# Fitting an antibody to an Apicomplexan acyl CoA binding protein

The target, a putative acyl CoA binding protein from Apicomplexa, posed a problem of mixed chemistry. Its helices presented charged and polar side chains interspersed with leucines, beside a loop bearing two aromatic rings. An antibody Fv had to cover the greasy parts without stranding the polar groups among them. All structures and outcomes described here were predicted by a model, not measured in experiments.

Target sequence: MLDQDFQNATKYVAETKSMKVTNDQKLSFYKYYKQATVGDCNTERPGFYKLEEKAKWDSWNSVKGMSSDAAKEAYVNLLTSIQPSWRG

Starting Fv: VH: EVQLVESGGGLVQPGGSLRLSCAASGFTVSDDVMHWVRQAPGKGLEWVARISLRESSTRYADSVKGRFTISADTSKNTAYLQMNSLRAEDTAVYYCAREPEGKIGTYGSFDYWGQGTLVTVSS VL: DIQMTQSPSSLSASVGDRVTITCRASQDIKLELLNLLAWYQQKPGKAPKLLIYWAISLQSGVPSRFSGSGSGTDFTLTISSLQPEDFATYYCQQSYDDPYTFGQGTKVEIK

Backbone model:
């Protein structure tokens, strides 16, 4: 079930420190998580010297319009592509 | 193609003034943060100043604060560094550099640099 | 200010060698996701060229023999197989806090 898959995937990502990810993959996990759990980006773009916060915001805003279910699926698919055995 | 071209360097006496220009093409100076970075002969790189038109902000290194002013003219797509009360220790090649701000990219780094313009402050 | 210390100050190596250069920040420069550390190459008489941003991301157009690693305070630039065009001075730079600061540079000479 997609909702359970998503919850299991987010737990796996949070708990698995040995998983090697690129910076783009880190931001992609973030954007899909926010789109899935919050919806469209609904905050103002971070200002002055908030470089990581800007990168996170830009990433989240780039998936505006994606449904919660599509975002959950994208999150799970990203994890599966990086660590095919994550389900065990 | 992004390009940055500095001009305005030269020989000046201590206490004098110079205005450096950084002509940009391939992007709009109001979209990204424009920086000046200098390099004294045989030495490393030192950040000098930045301007973000998007955020209406300027910042300066302590070594130049009160003497240098960074500005930009969007109609000419050009950033400037006005250097007053010049000192011998200001002798350097001055580079302008772009820090991406409005797109996914290399936040916190300088992805394009100009060729540099030499400023020599000597009596 | 955050001080960036590079090691070694200079090195000589042969074409084909694996070269490593280290950069140490005087404080932790990692945020939640990203390490705000860049690497530049500068050849004599030329402007610096961005190689690596956010500690590990390769800039577009940079050969894959260049790679970055490290987190927090300790970072490494690696050239996996040194080429004649790679002799240059290399700088690290932090953007975690104002002012942005550079390492003192590492000069790589080819034997």
């Amino acid at each position: 079930m997609l909702d359970q898959d998503f919850q299991n995937a987010t737990k796996y990502v949070a708990e698995t420190k040995s998983m090697k990810v690129t910076n783009d993959q880190k931001l992609s996990f973030y954007k899909y998580y926010k789109q899935a759990t919050v919806g469209d980006c609904n905050t103002e773009r971070p200002g002055f010297y908030k470089l990581e916060e800007k990168a996170k915001w830009d990433s989240w805003n780039s998936v505006k319009g994606m449904s919660s279910d599509a975002a959950k699926e994208a999150y799970v698919n990203l994890l599966t592509s990086i660590q095919p055995s994550w389900r065990g | 193609e992004v390009q940055l071209v500095e001009s305005g360097g030269g020989l000046v006496q201590p206490g004098g003034s110079l205005r450096l220009s950084c002509a940009a093409s391939g992007f709009t100076v109001s979209d990204d943060v424009m920086h000046w970075v200098r390099q004294a002969p045989g030495k490393g790189l030192e950040w000098v100043a930045r301007i973000s038109l998007r955020e209406s902000s300027t910042r300066y290194a302590d070594s130049v604060k009160g003497r240098f002013t960074i500005s930009a003219d969007t109609s000419k797509n050009t950033a400037y560094l006005q250097m007053n009360s010049l000192r011998a220790e200001d002798t350097a090649v001055y580079y302008c550099a772009r820090e991406p701000e409005g797109k996914i990219g290399t936040y916190g780094s300088f992805d394009y640099w100009g060729q540099g313009t030499l400023v020599t402050v000597s009596s | 200010d955050i001080q960036m210390t590079q090691s070694p100050s200079s090195l000589s190596a042969s074409v084909g060698d694996r070269v490593t250069i280290t950069c140490r920040a005087s404080q932790d420069i990692k945020l939640e996701l990203l390490n705000l550390l860049a690497w530049y190459q500068q050849k004599p008489g030329k402007a610096p060229k961005l190689l690596i941003y956010w500690a590990i991301s390769l800039q577009s157009g940079v050969p894959s023999r260049f790679s970055g690693s490290g987190s927090g305070t300790d970072f490494t630039l690696t050239i996996s197989s040194l080429q004649p065009e790679d002799f240059a001075t290399y700088y690290c730079q932090q953007s975690y806090d104002d002012p942005y600061t550079f390492g003192q540079g590492t000069k790589v000479e080819i034997k």

Residues are numbered sequentially along each chain. Antibody residues are labelled heavy-chain or light-chain, and the residues they contact belong to the target. Each design was compared with the parent sequence, the best one up to that point.

## The light-chain loops at the target helices

The first design carried light-chain I56D, replacing a CDR-L2 isoleucine that rested against target N23. The variant's predicted binding was weaker than that of the parent sequence. The model could not place it reliably, but aspartate probably supplied too little nonpolar surface and was costly to shield from water.

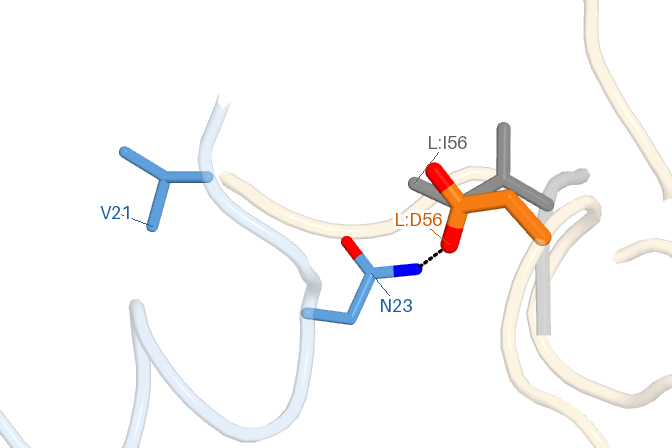
Light-chain I56D near target V21 and N23, with the old side chain gray, the new one orange and target residues blue. Here and below, any dashes link polar atoms that lie close in one sampled model; a bond that most other predictions lack is treated as absent in the text.

Light-chain L34R changed a CDR-L1 leucine that lay against N23 and E52 and hydrogen-bonded to E52 through its backbone. Given this mutation, the antibody was predicted to bind much worse. No dependable arrangement emerged. Although arginine might have paired with E52, its length may have been too much for the space.

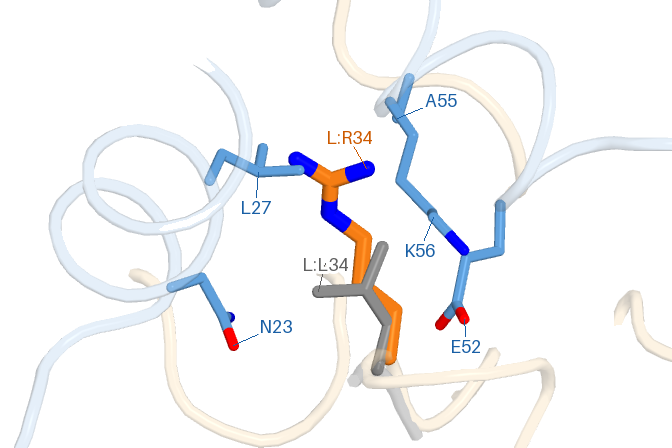
Light-chain L34R, laid onto the parent pose, with target N23, L27, E52, A55 and K56.

Light-chain E32Q + L33F altered the two preceding residues. The glutamate had formed a salt bridge with K56, the leucine had touched E52 and K56, and both had made backbone hydrogen bonds to the target. The pair likely made the antibody a looser binder. Its placement was uncertain, and either the lost charge or the bulkier ring could have been responsible.

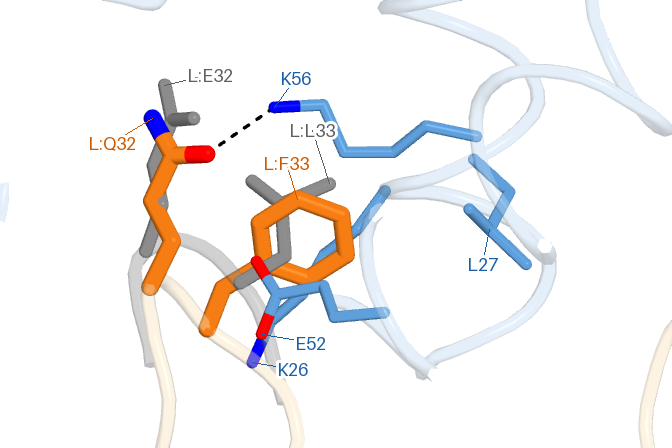
Light-chain E32Q + L33F with target K26, L27, E52 and K56.

## Around target L51 and N23

Heavy-chain E99L replaced a CDR-H3 glutamate that only grazed L51. The modelled interface was plausibly about as stable as before. The leucine found no lasting partner. Heavy-chain E101 gained contact with F48, while heavy-chain R50 lost Y49 and heavy-chain E55 lost G47. With no net benefit, the mutation was not kept.

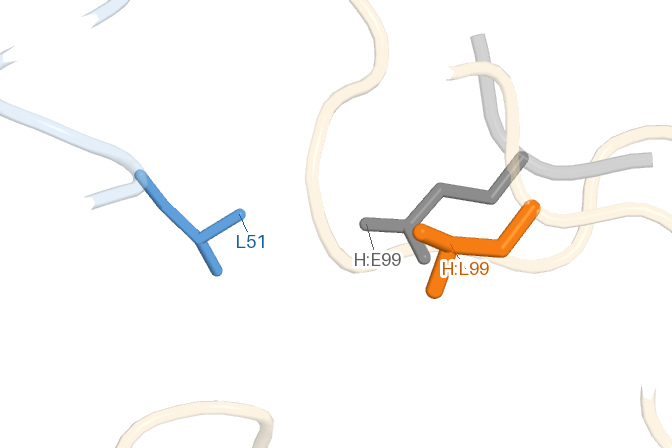
Heavy-chain E99L beside target L51.

Light-chain S57Y changed a CDR-L2 serine that hydrogen-bonded to N23. What followed for predicted binding was severe impairment. The model could not settle on a complex. Tyrosine also has a hydroxyl, but carries it on a long, rigid ring, presumably too far out to replace serine's.

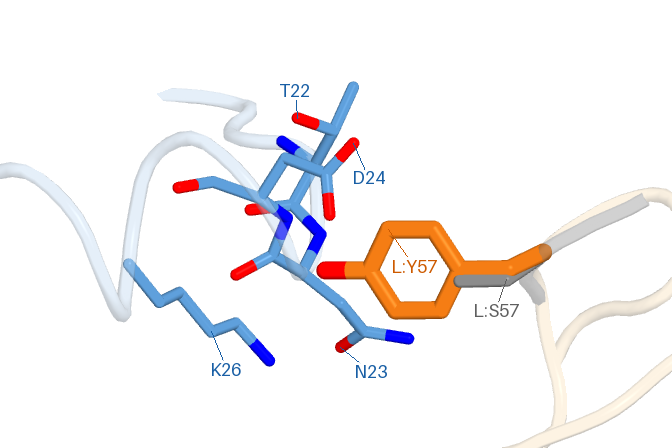
Light-chain S57Y, laid onto the parent pose, with target T22, N23, D24 and K26.

Light-chain L31I + L36W replaced two CDR-L1 leucines that touched E52 and L51, respectively. The computed interaction was reinforced, and this design became the parent sequence. The isoleucine stayed against E52, while the tryptophan covered both L51 and E52 and hydrogen-bonded to the latter. A few contacts disappeared elsewhere, including the hydrogen bond from light-chain D98 to Y49. An indole, with its nonpolar face and NH donor, seems suited to adjacent leucine and glutamate residues, but neither mutation was tested alone.

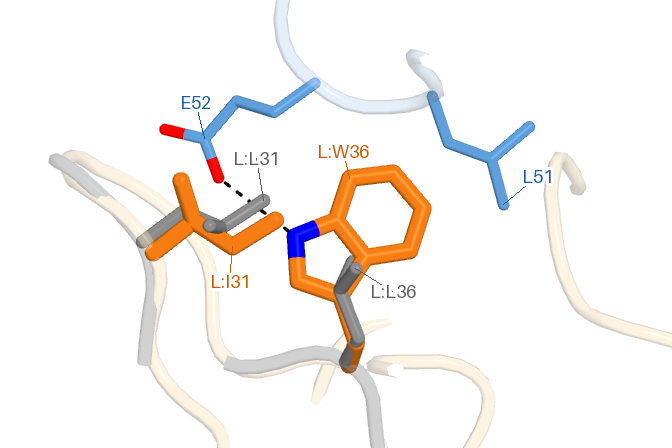
Light-chain L31I + L36W with target L51 and E52.

Heavy-chain V33P + light-chain S95I changed a CDR-H1 valine that touched F48 and a CDR-L3 serine that brushed L51. Predicted binding was weaker for this variant than for the parent sequence. The proline made no steady contact, and the isoleucine still only brushed L51. Losing the F48 contact may have mattered, though the two effects could not be separated.

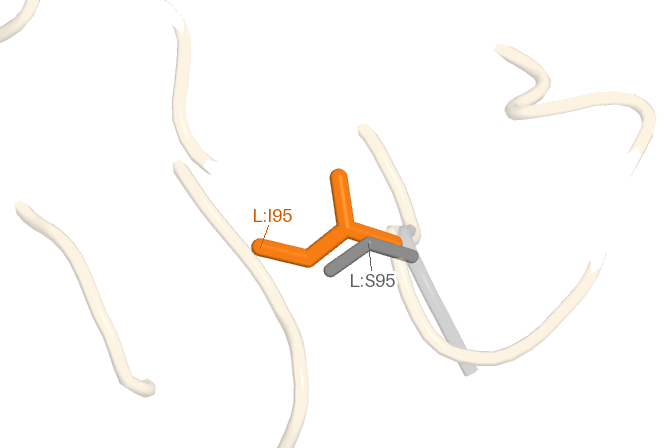
Light-chain S95I, with no target residue close enough to be drawn.

## Light-chain contacts from N23 to K56

Light-chain L33V shortened a leucine that leaned on K56 and made backbone hydrogen bonds to K26 and E52. With valine there, the antibody was expected to bind far worse. The hydrogen bonds survived, but the K56 contact vanished. Leucine's reach and shape probably suited the hydrocarbon stem of that lysine.

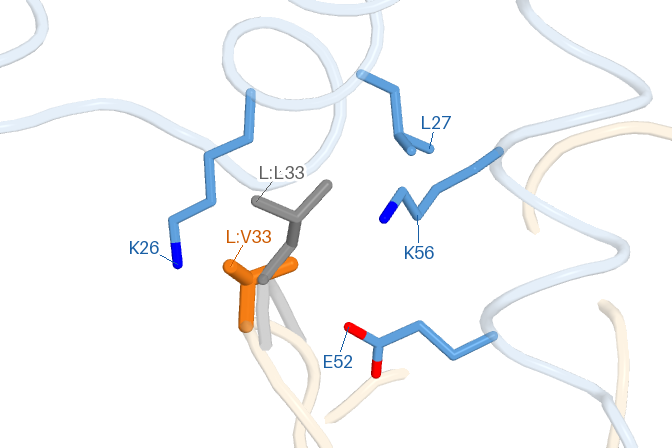
Light-chain L33V with target K26, L27, E52 and K56.

Light-chain I31G + W36Y altered the isoleucine against E52 and the tryptophan spanning L51 and E52. In the prediction, they made a much looser binder. Tyrosine still covered both residues and hydrogen-bonded to E52, including its backbone. However, glycine scarcely reached E52, and light-chain L34 lost its packing there. Thinner cover around E52, or a floppier loop, may have outweighed the added bond.

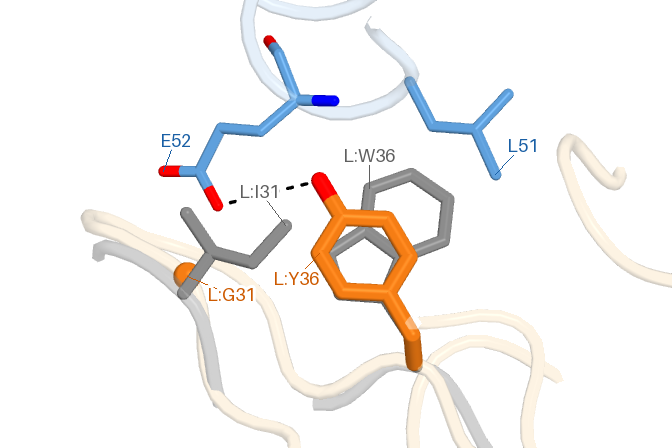
Light-chain I31G + W36Y with target L51 and E52.

Light-chain W54Y replaced a CDR-L2 tryptophan that lay across N23, L27 and A55, with a backbone hydrogen bond to N23. The predicted interface was much less stable. No trustworthy pose was found, but a single ring plausibly could not span the patch that the indole had covered.

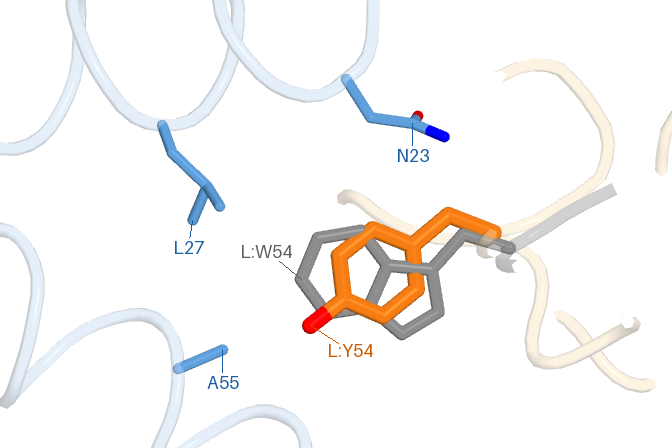
Light-chain W54Y with target N23, L27 and A55.

Light-chain S57E again changed the serine bonded to N23. The computed consequence was a large impairment of binding. Glutamate lay against N23 and hydrogen-bonded to it, backbone included, but brought negative charge close to target D24. Heavy-chain I104 also lost contact with D58. Repulsion and extra length probably cost more than the new contacts returned.

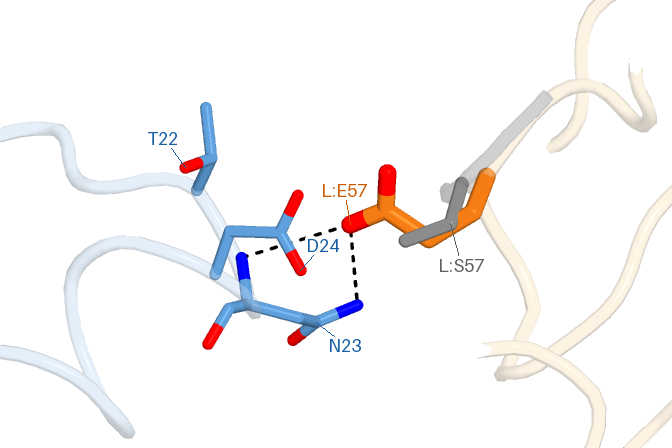
Light-chain S57E with target T22, N23 and D24.

## The heavy-chain loops at target F48 and D58

Heavy-chain S52Y replaced a CDR-H2 serine that had no consistent target contact. The mutation reinforced the predicted interaction and entered the parent sequence. Tyrosine settled against F48, heavy-chain E101 and I104 gained contacts with K54 and A55, respectively, and heavy-chain R54 no longer sat near the like charge of R45. The ring likely helped by burying more of the exposed phenylalanine.

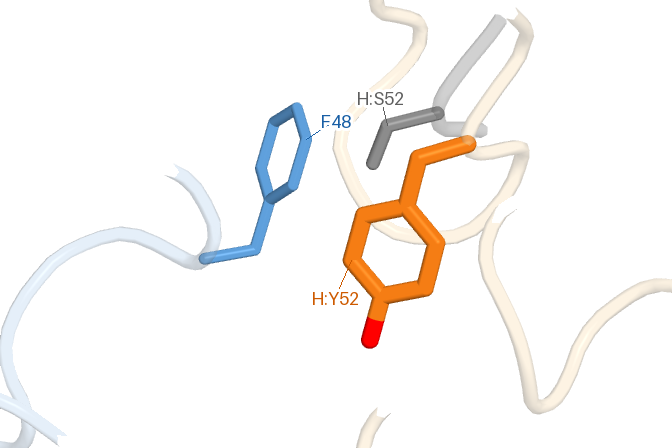
Heavy-chain S52Y beside target F48.

Heavy-chain I104P changed a CDR-H3 isoleucine that touched A55 and D58. This variant's predicted binding was stronger, and it became the parent sequence. Proline retained only the D58 contact, so the contacts did not explain the gain. Its ring restricts the backbone and may have held the loop in a favorable shape.

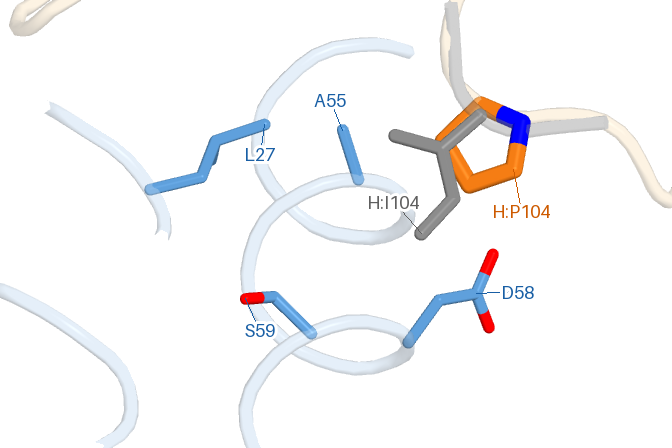
Heavy-chain I104P with target L27, A55, D58 and S59.

## Polar contacts at N23, F48 and K56

Light-chain S57P removed the hydroxyl from the serine that bonded to N23. With proline there, the antibody was predicted to bind much worse. The hydrogen bond was gone, light-chain I56 lost N23, heavy-chain E101 lost F48, and light-chain K30 approached the like charge of K26. Together with the tyrosine and glutamate results, this suggested a need for a small, neutral hydrogen-bonding residue.

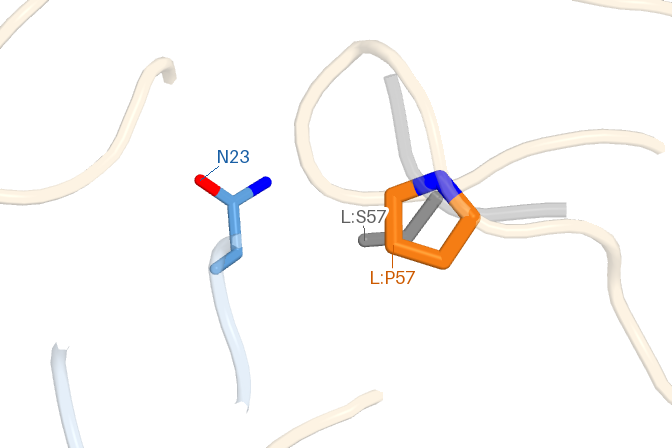
Light-chain S57P beside target N23.

Heavy-chain E55W replaced a CDR-H2 glutamate that touched F48 and hydrogen-bonded to its backbone. This likely made the antibody a far looser binder. Tryptophan lay against G47 and F48, but the hydrogen bond disappeared, as did the contact between heavy-chain V33 and F48. A backbone NH needs an acceptor, which an indole probably could not supply.

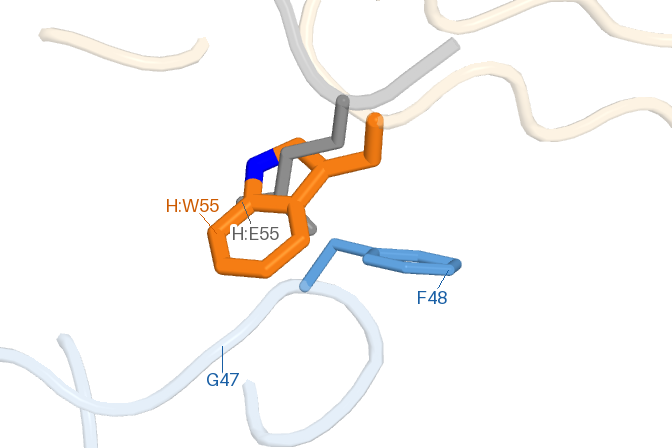
Heavy-chain E55W with target G47 and F48.

Light-chain E32G removed a glutamate side chain that paired with K56 while sitting near the like charge of E52. The modelled interface was plausibly less stable. The backbone hydrogen bond to E52 remained, and heavy-chain E101 gained one to R45, but the salt bridge was lost. That attraction apparently outweighed the nearby repulsion, though glycine's flexibility may also have hurt.

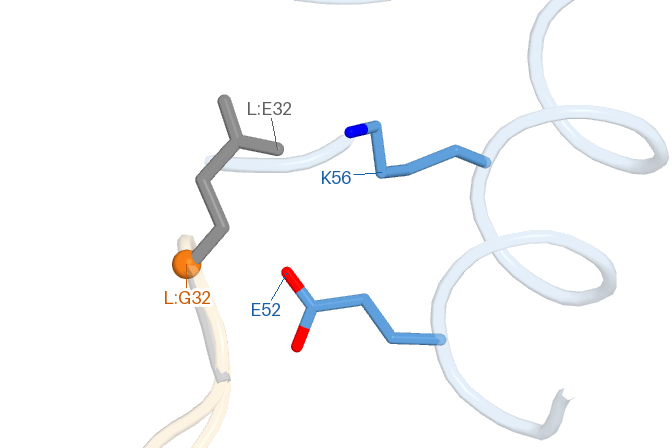
Light-chain E32G with target E52 and K56.

## Side-chain size at E52 and F48

Light-chain L34W enlarged the leucine between N23 and E52. Predicted binding was sharply impaired. Yet the tryptophan touched N23, K26, L27, E52 and K56, kept the backbone bond to E52, and added a hydrogen bond to N23. The contacts alone did not explain the loss. As with arginine, the larger side chain may have crowded a space that suited leucine.

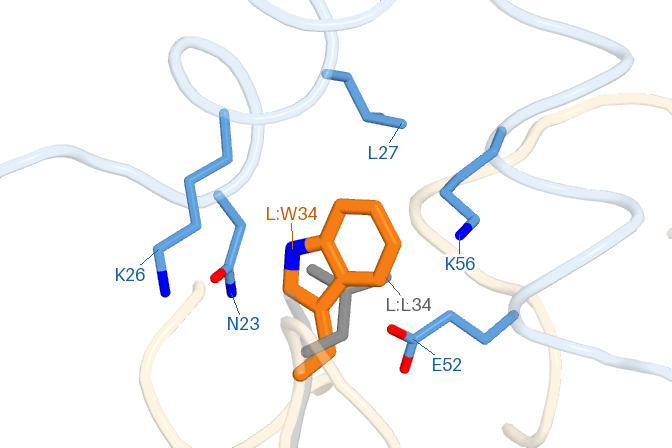
Light-chain L34W with target N23, K26, L27, E52 and K56.

Heavy-chain Y52G removed the ring lying against F48. The computed interaction was badly undermined. Glycine made no lasting contact, heavy-chain E101 lost its packing with F48 and K54, and heavy-chain Y107 lost a hydrogen bond to R45. As in the comparison with serine, the tyrosine seemed both to cover F48 and to support CDR-H3.

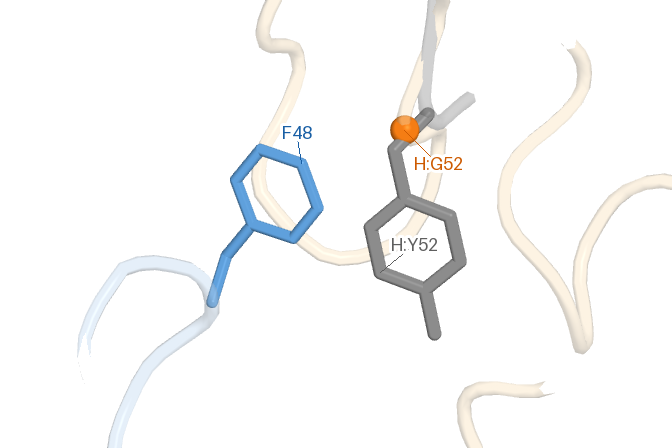
Heavy-chain Y52G beside target F48.

## What the target asks of a binder

The best design combined light-chain L31I + L36W with heavy-chain S52Y + I104P. It was predicted to bind far better than the starting antibody, and its interface was modelled with confidence.

Final Fv: VH: EVQLVESGGGLVQPGGSLRLSCAASGFTVSDDVMHWVRQAPGKGLEWVARIYLRESSTRYADSVKGRFTISADTSKNTAYLQMNSLRAEDTAVYYCAREPEGKPGTYGSFDYWGQGTLVTVSS VL: DIQMTQSPSSLSASVGDRVTITCRASQDIKIELLNWLAWYQQKPGKAPKLLIYWAISLQSGVPSRFSGSGSGTDFTLTISSLQPEDFATYYCQQSYDDPYTFGQGTKVEIK

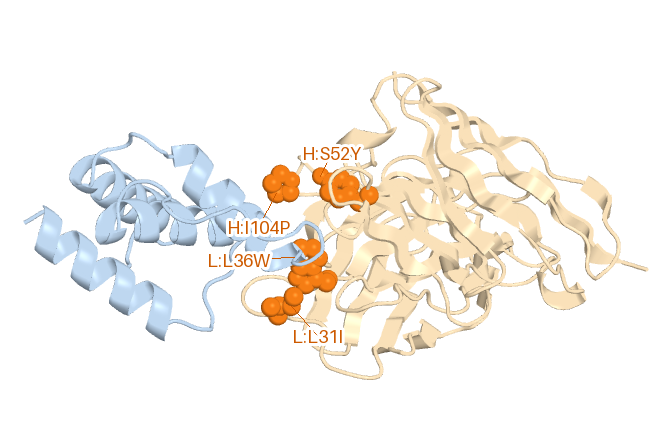
The final complex, with the target pale blue, the antibody pale orange and side chains that differ from the start as orange spheres.

Around target L51, E52 and K56, the predictions favored light-chain I31 and W36 as a pair, leucines at light-chain 33 and 34, and an acidic light-chain 32. Around N23 and L27, they favored the broad ring of light-chain W54, a nonpolar light-chain I56 and the small hydroxyl of light-chain S57.

At target F48, they favored an aromatic residue at heavy-chain 52 and a hydrogen-bond acceptor at heavy-chain 55. Proline was preferred to isoleucine at heavy-chain 104, beside D58. Heavy-chain E101 and Y107 supplied polar contacts to R45, K54 and D58, though neither was mutated.

The predictions argued against enlarging light-chain 34 or 57, shrinking light-chain 33 or 54 or heavy-chain 52, placing an acid near target D24, and trading the hydrogen bond to the F48 backbone for bulk. Extra contacts alone did not ensure better predicted binding, and fit in size and polarity appeared to matter more.